Target, an Rrf2 family transcriptional regulator from Calditrichota: MQLSMLGEYSLRAMLFLANEKDGTIVRISDIADEWDIPEKFLRKIIPMLNNAGLIQTIRGKNGGVRLAKNAEMITPLHILEAVEGEYVLHRCFIDNKLCQRSSWCAMHIFWRETQQKFKELLSSKTLLQLVEEIRESKRHLKQSARTISEMSVED

Starting minibinder, 94 residues: DDEEELEFLRAMGFEDFDDLAEEMERYYEENHGFDDENEEETRRKIRHAVFVVMMDYWVLWDRLKDEGLSEEELEEMRERMLSEMYALLDYLAQ

Modelled complex:
């Protein structure tokens, strides 16, 4: 099961913005470089996030994008709905039915329940919480790297 | 840039996104029909769904094109992309 590329790139872009200090305007090229998102796809995503009120676009020489809402008010589900629309996550389950042309009433109830539980999971954390988890993970990696380097020098 | 999107779409046999989207709207009309009261909203949903699927295949194509794609591989990619679009549009009509 895999998120759409539109969804995945949108989550990456939003995590980058949430990791900046409040109010920071970030260039689109910087988001693309830092999170390995091809700029061409990011430029298709930015209007969608803006139309949903998740980011603001700033024009001019020192322009770019920034969060339009506090990161603790944004969930992964908000982001995915903004770019995938009303039928968010349907592709994750529809792919199992590519050979079918009609709806099955019995299986439809099961897939709807499954989608609902997945949406609940995607709403269980805020963008701020995810950023804090990333920062904590980076601190642990830096500690491990220092320890390894110090062991190497003790020869 | 729009030129790279057009390059992909032309590799899939479409002049531009409007060409693809209009074909999918015709499919929807022929197979499900539009309700006059919500036709514009339904067309917006169709175009959005088509774009979501298209982007997955555009990313895939972009990753693979430097390795060389045969005409048969491009046709297979096109058929898979359209099949996913048809399936999603059939789901939207429910």
């Amino acid at each position: 099961m895999q998120l759409s590329m539109l969804g995945e790139y949108s989550l990456r872009a939003m995590l980058f913005l949430a990791n900046e200090k409040d109010g920071t305007i970030v260039r689109i090229s910087d988001i693309a470089d830092e999170w390995d998102i091809p700029e061409k796809f990011l430029r298709k995503i930015i209007p969608m996030l803006n139309n949903a009120g998740l980011i603001q676009t700033i024009r001019g020489k020192n322009g770019g994008v920034r969060l339009a809402k506090n990161a603790e008010m944004i969930t992964p589900l908000h982001i995915l709905e903004a770019v995938e629309g009303e039928y968010v996550l349907h592709r994750c389950f529809i792919d199992n039915k590519l050979c079918q042309r009609s709806s099955w009433c019995a299986m439809h109830i099961f897939w709807r329940e499954t989608q609902q539980k997945f949406k609940e999971l995607l709403s269980s954390k805020t963008l701020l919480q995810l950023v804090e988890e990333i920062r904590e993970s980076k601190r642990h990696l830096k500690q491990s790297a220092r320890t390894i380097s110090e062991m190497s020098v003790e020869d | 840039d729009d030129e790279e999107e057009l390059e992909f779409l032309r590799a899939m046999g479409f002049e531009d996104f409007d060409d693809l989207a209009e074909e999918m709207e015709r499919y929807y009309e022929e197979n499900h029909g539009f309700d006059d009261e919500n036709e514009e909203e339904t067309r917006r949903k169709i175009r959005h769904a088509v774009f979501v699927v298209m982007m997955d295949y555009w990313v895939l194509w972009d990753r693979l094109k430097d390795e060389g794609l045969s005409e048969e591989e491009l046709e297979e990619m096109r058929e898979r992309m359209l099949s996913e679009m048809y399936a999603l549009l059939d789901y939207l009509a429910q």

The target's site includes a nonpolar patch (M5, L6, F41, I45, M48), the basic K40 and K44, and a mixed stretch from V83 to I94. Binder helix 3 crosses the patch, helix 1 meets the lysines, and helix 4 lies against target Y87, H90, R91, I94 and H108. Every structure and outcome here is computed, and none is measured. Each trial makes substitutions in the best binder so far, called the reference.

Problem. Would H to Q at position 48, V to F at 59 and Y to F at 91 hurt binding?

Solution. Yes, they are predicted to hurt. The reference's H48 hydrogen-bonds to target V83's backbone, V59 rests on target M5 and F41, and Y91 lies among target Y87, H90, I94 and H108. The variant has no reliable pose, so the cause is unclear.

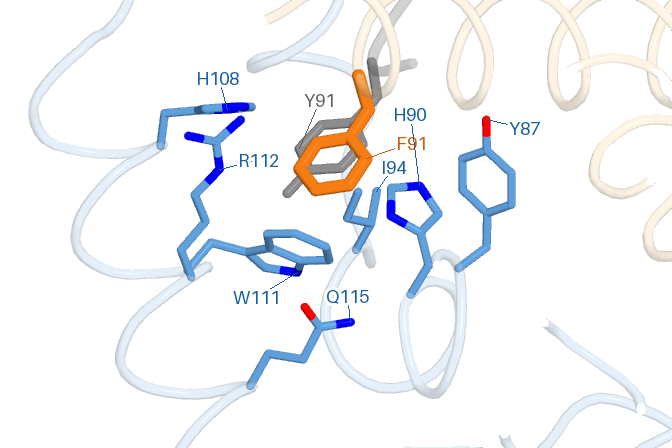
Y to F at position 91 near target Y87, H90 and H108, with the old side chain gray, the new orange and the target blue. The close-ups each come from a single predicted structure, whose polar contacts are dashed; the text goes by what most predictions agree on, which may be fewer bonds.

Problem. Is binding worse with H to N at position 48, R to E at 63 and Y to F at 91?

Solution. No, it is predicted to be equivalent, and the reference stays. N48 loses the backbone hydrogen bond, E63 makes no lasting contact, and F91 retains only target H90. The lost contacts seem dispensable.

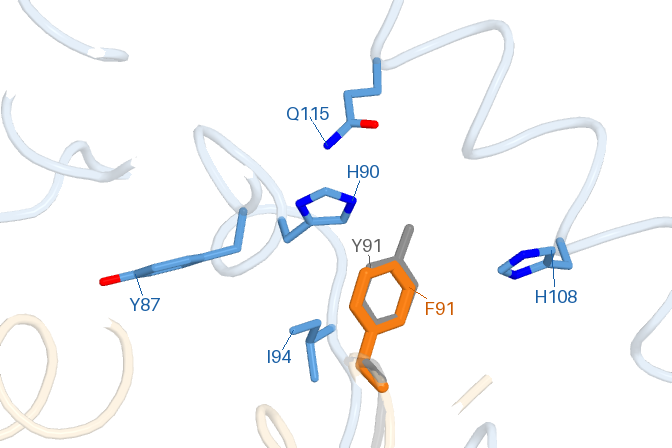
Y to F at position 91 near target H90 and I94.

Problem. Would you keep or drop L to I at position 88 with Y to F at 91?

Solution. Either way; predicted binding hardly shifts, so the reference stands. I88 adds target Y87 and I94 to its contact with R91, perhaps offsetting F91's retreat to target H90.

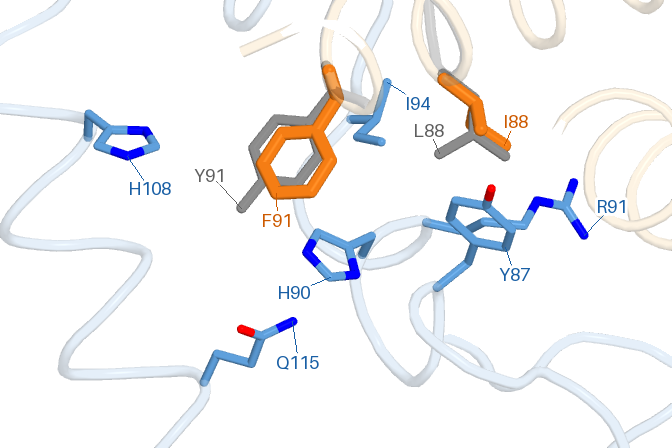
L to I at position 88 and Y to F at 91 near target Y87, H90 and R91.

Problem. Weaker or stronger: the binder with W to V at position 58 and S to E at 83?

Solution. Much weaker, by prediction, with no dependable pose. Binder W58 covers target F41 and K44, whereas S83 has no steady partner. Losing the broad indole ring is the likelier cause.

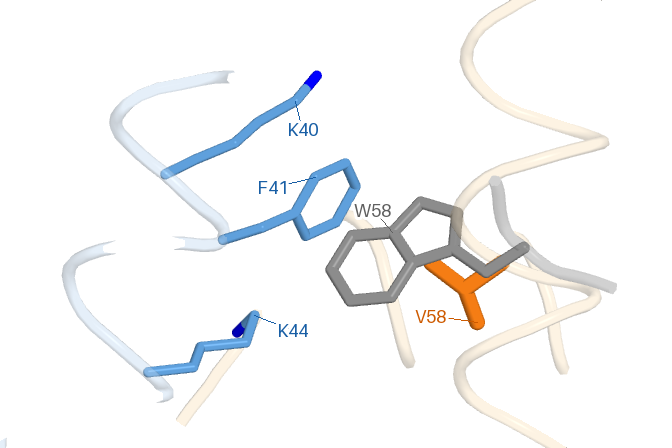
W to V at position 58 near target F41 and K44.

Problem. Is binding preserved, improved or reduced after E to L at position 5, D to Y at 56 and L to S at 88?

Solution. Greatly reduced in the model, which cannot place the variant confidently. The substitutions remove the acids paired with target K44 and R91, and a leucine lying against R91. Any of these losses could matter.

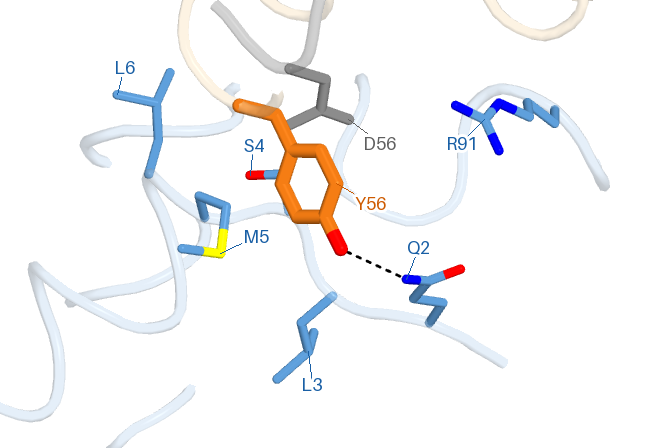
D to Y at position 56 near target S4, M5 and R91.

Problem. Would A to Q at position 49 and M to F at 55 compromise the binder's hold?

Solution. Unlikely; the predicted hold tightens greatly, making this the reference. Where alanine made no steady contact, Q49 hydrogen-bonds to target E84's backbone and touches Y87. F55 keeps methionine's contacts with target L6, F41 and I45 and adds M5 and Y9. The ring plausibly fills the patch better, though either substitution could drive the gain.

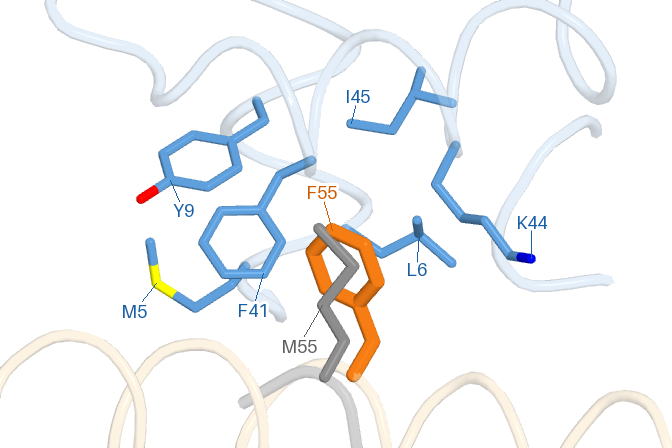
M to F at position 55 among target M5, L6, Y9, F41 and I45.

Problem. Would E to D at position 4, H to Q at 48 and L to V at 88 hurt binding?

Solution. No, they are predicted to help, and all carry forward. D4 preserves the salt bridge to target K40. Q48 gives up histidine's backbone hydrogen bonds but still touches target E84, while V88 keeps target R91 and loses I94. These contacts do not explain the gain.

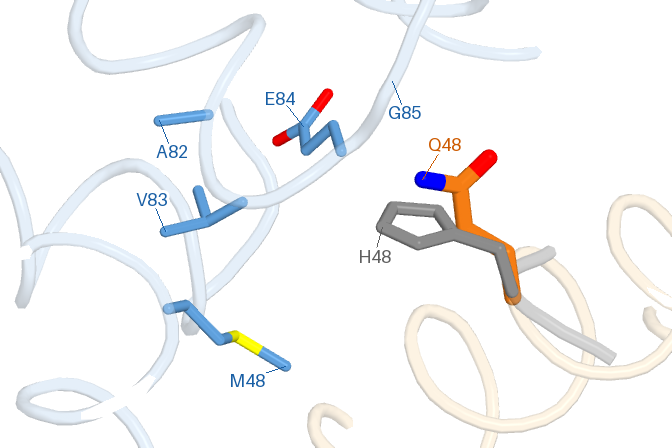
H to Q at position 48 near target V83, E84 and G85.

Problem. Is binding worse with F to L at position 55, V to Q at 88 and Q to M at 94?

Solution. Yes, it is predicted to be far worse. L55 reaches only target L6, Q88 leaves target R91, and M94 trades a hydrogen bond to target H108 for contact with R91. Poorer coverage of the nonpolar patch probably contributes.

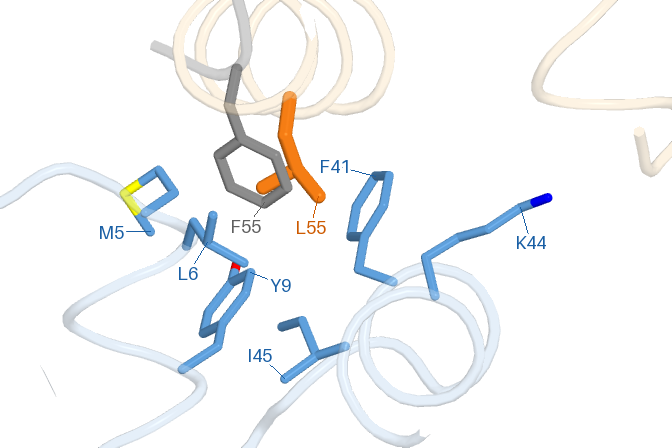
F to L at position 55 near target L6, F41 and I45.

Problem. Would you keep or drop F to Y at position 55 with A to G at 87?

Solution. Drop them; predicted binding suffers badly, and no trustworthy pose emerges. Tyrosine may force a hydroxyl into the nonpolar patch. Glycine removes the methyl that touches target I94 and may also loosen helix 4.

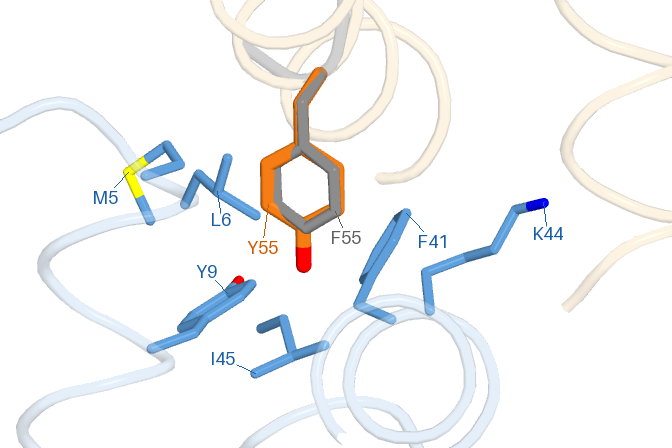
F to Y at position 55, laid onto the reference's pose, near target L6 and F41.

Problem. Weaker or stronger: the binder with K to E at position 45, Q to Y at 48 and F to K at 51?

Solution. Far weaker, as modelled. E45 gains backbone hydrogen bonds but replaces a salt bridge to target E86 with like charges. K51 keeps target M48 but loses L6, bringing charge to a greasy surface. These costs apparently outweigh Y48's wider contact with target V83 through G85.

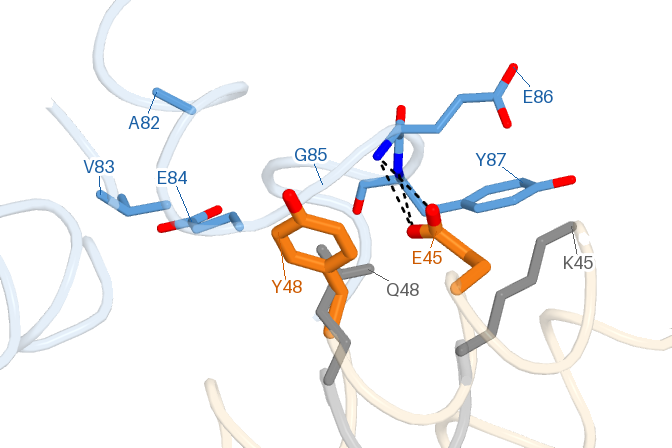
Q to Y at position 48 and K to E at 45 near target V83 through Y87.

Problem. Is binding preserved, improved or reduced after D to E at position 4, E to R at 84 and Y to S at 91?

Solution. Preserved, by prediction, leaving the reference unchanged. E4 still pairs with target K40. Binder R84 loses the salt bridge to target R91, and S91 touches only that arginine. The bridges from binder K45 and D56 also vanish, so none of these lost pairings appears essential.

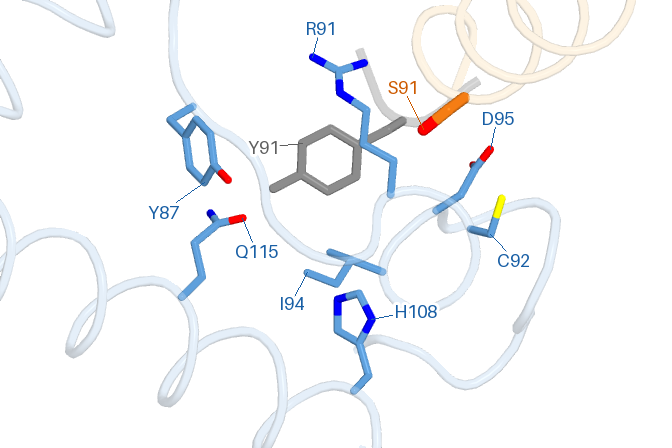
Y to S at position 91 near target Y87, R91 and H108.

Problem. Would D to E at position 19, L to T at 64 and Y to L at 91 compromise the hold?

Solution. Unlikely; the predicted hold tightens, and this becomes the reference. L91 exchanges tyrosine's contacts with target Y87, H108 and Q115 for H90, retaining I94. A compact nonpolar side chain may fit well here, although positions 19 and 64, with no steady target contact, could act indirectly.

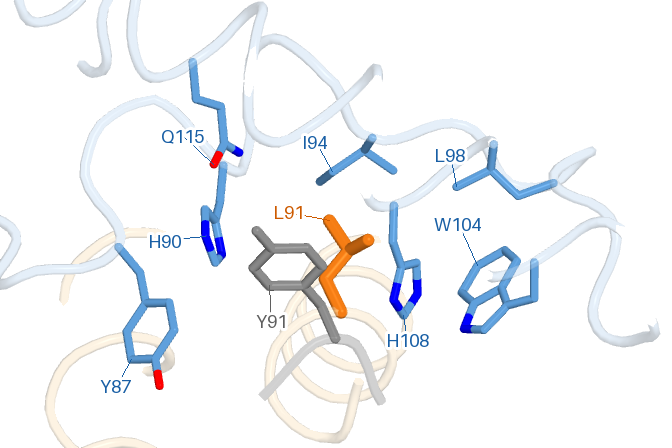
Y to L at position 91 near target H90 and I94.

Problem. Would E to K at position 5, K to R at 45 and F to Q at 51 hurt binding?

Solution. Yes, severely, in a prediction that yields no reliable pose. Arginine conserves the charge at 45, so suspicion falls on K5, which could repel target K44, and Q51, which removes the ring against target L6, K44 and M48.

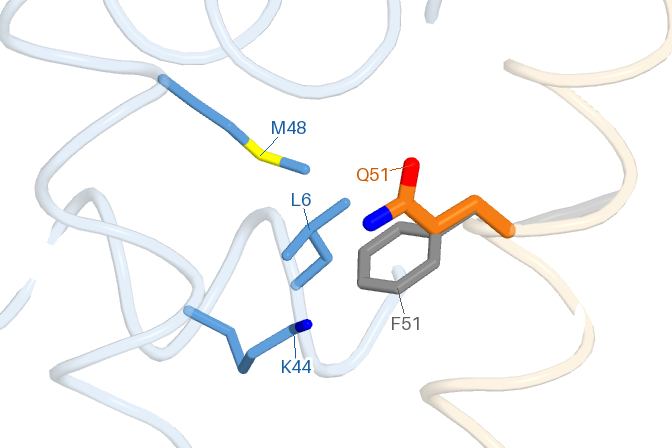
F to Q at position 51, laid onto the reference's pose, near target L6, K44 and M48.

Problem. Is binding worse with V to N at position 52 and D to E at 62?

Solution. Yes, it is predicted to be worse. E62 keeps its contacts with target K40 and F41. N52 still touches target E84, adds L6 and hydrogen-bonds to R91. Stripping water from its amide may cost more than those bonds repay.

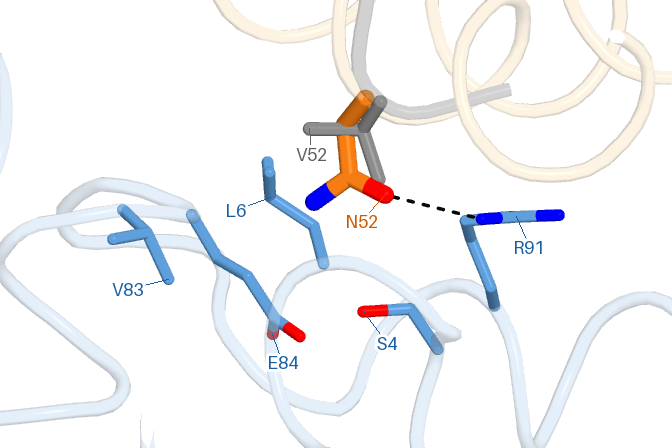
V to N at position 52 near target L6, E84 and R91.

Problem. Would you keep or drop Q to K at position 48, V to L at 59 and Q to N at 94?

Solution. Drop them; computed binding falls sharply. K48 gains a hydrogen bond to target A82, N94 gains one to target R112, and L59 adds target Y9. Yet binder A87 and V88 lose their packing on the target, suggesting that helix 4 shifts.

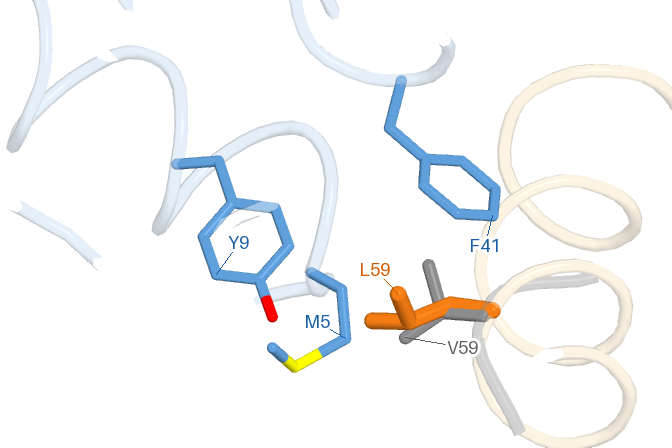
V to L at position 59 near target M5, Y9 and F41.

Problem. Weaker or stronger: the binder with K to S at position 45, F to M at 55 and L to F at 91?

Solution. Weaker, by prediction. S45 loses the bridge to target E86, and M55 loses target M5 and Y9, while F91 adds target H108. The result fits a preference for phenylalanine at 55 without isolating it.

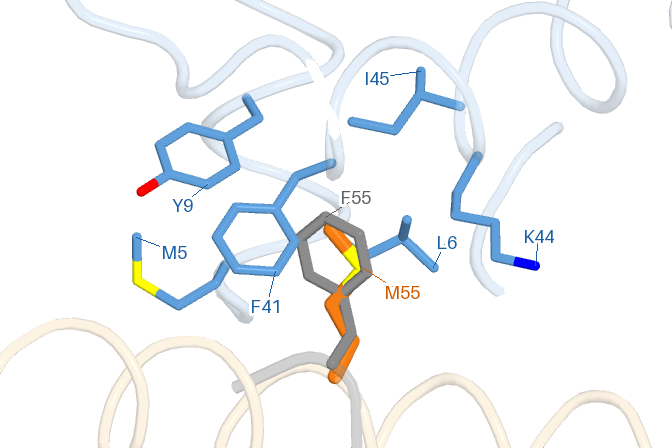
F to M at position 55 near target M5, L6 and Y9.

Problem. Is binding preserved, improved or reduced after E to P at position 3 and D to S at 56?

Solution. Greatly reduced in the model. S56 keeps the hydrogen bond to target M5's backbone but loses target S4 and the R91 salt bridge. That bridge has lapsed harmlessly before, so lost packing, or proline disturbing helix 1, may also matter.

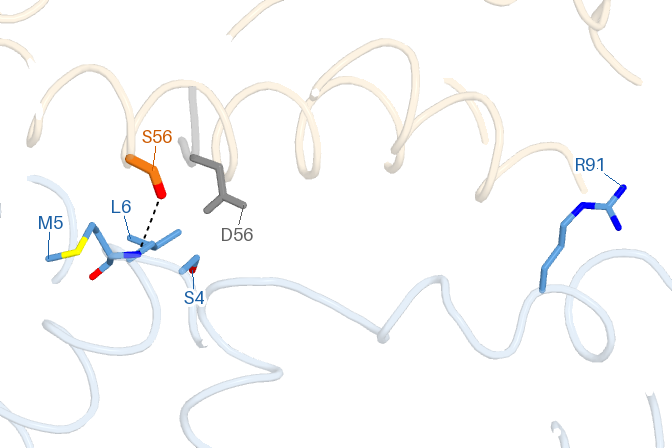
D to S at position 56 near target S4, M5 and R91.

Problem. Would K to N at position 45, V to I at 52 and L to Q at 91 compromise the hold?

Solution. Unlikely; the predicted hold stays about the same, as does the reference. N45 trades the target E86 bridge for contact with Y87. I52 still touches target E84, and Q91 retains target H90 and I94, so position 91 apparently accepts polar side chains.

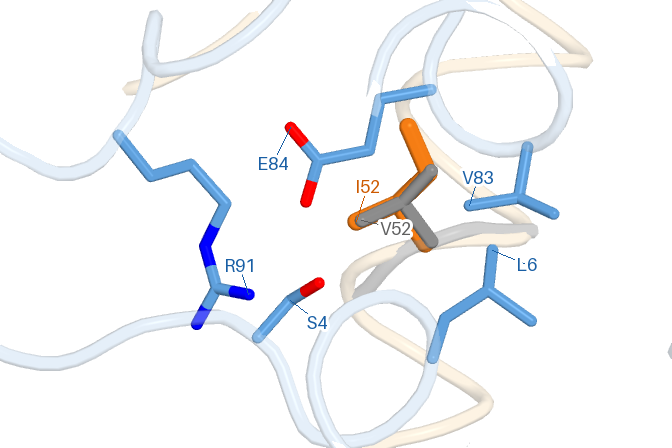
V to I at position 52 near target L6 and E84.

The best design, predicted to bind far better than the start, comes from the trial introducing E19, T64 and L91: DDEDELEFLRAMGFEDFDELAEEMERYYEENHGFDDENEEETRRKIRQQVFVVMFDYWVLWDRTKDEGLSEEELEEMRERMLSEMYAVLDLLAQ

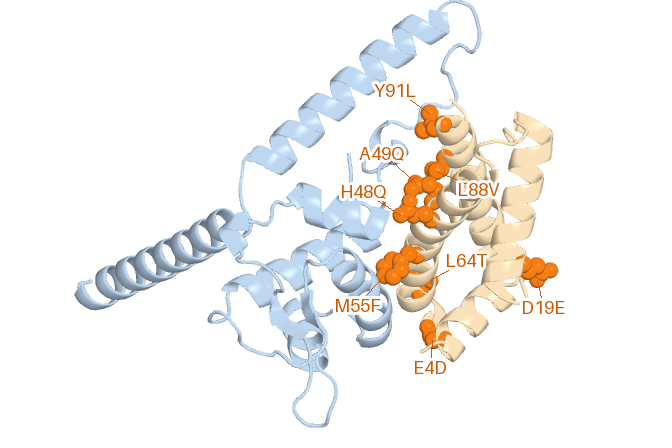
The final complex, with the target pale blue, the binder pale orange and side chains changed from the start as orange spheres.

The predictions favor a nonpolar face on binder helix 3: F55 in the target's M5, L6, Y9, F41 and I45 patch, flanked by aromatic F51 and W58, with compact V59 and valine or isoleucine at 52. Around it, they favor Q49 reaching target E84's backbone, D56 against target S4, M5 and R91, and acids at 4, 5 and 62 facing target K40 and K44. Helix 4 does best with A87, V88 and L91, though 91 tolerates variety.

The predictions discourage shrinking the aromatic side chains of helix 3, adding polar groups to that face, and setting like charges against target K44 or E86. Because the substitutions come in groups, each preference remains an inference.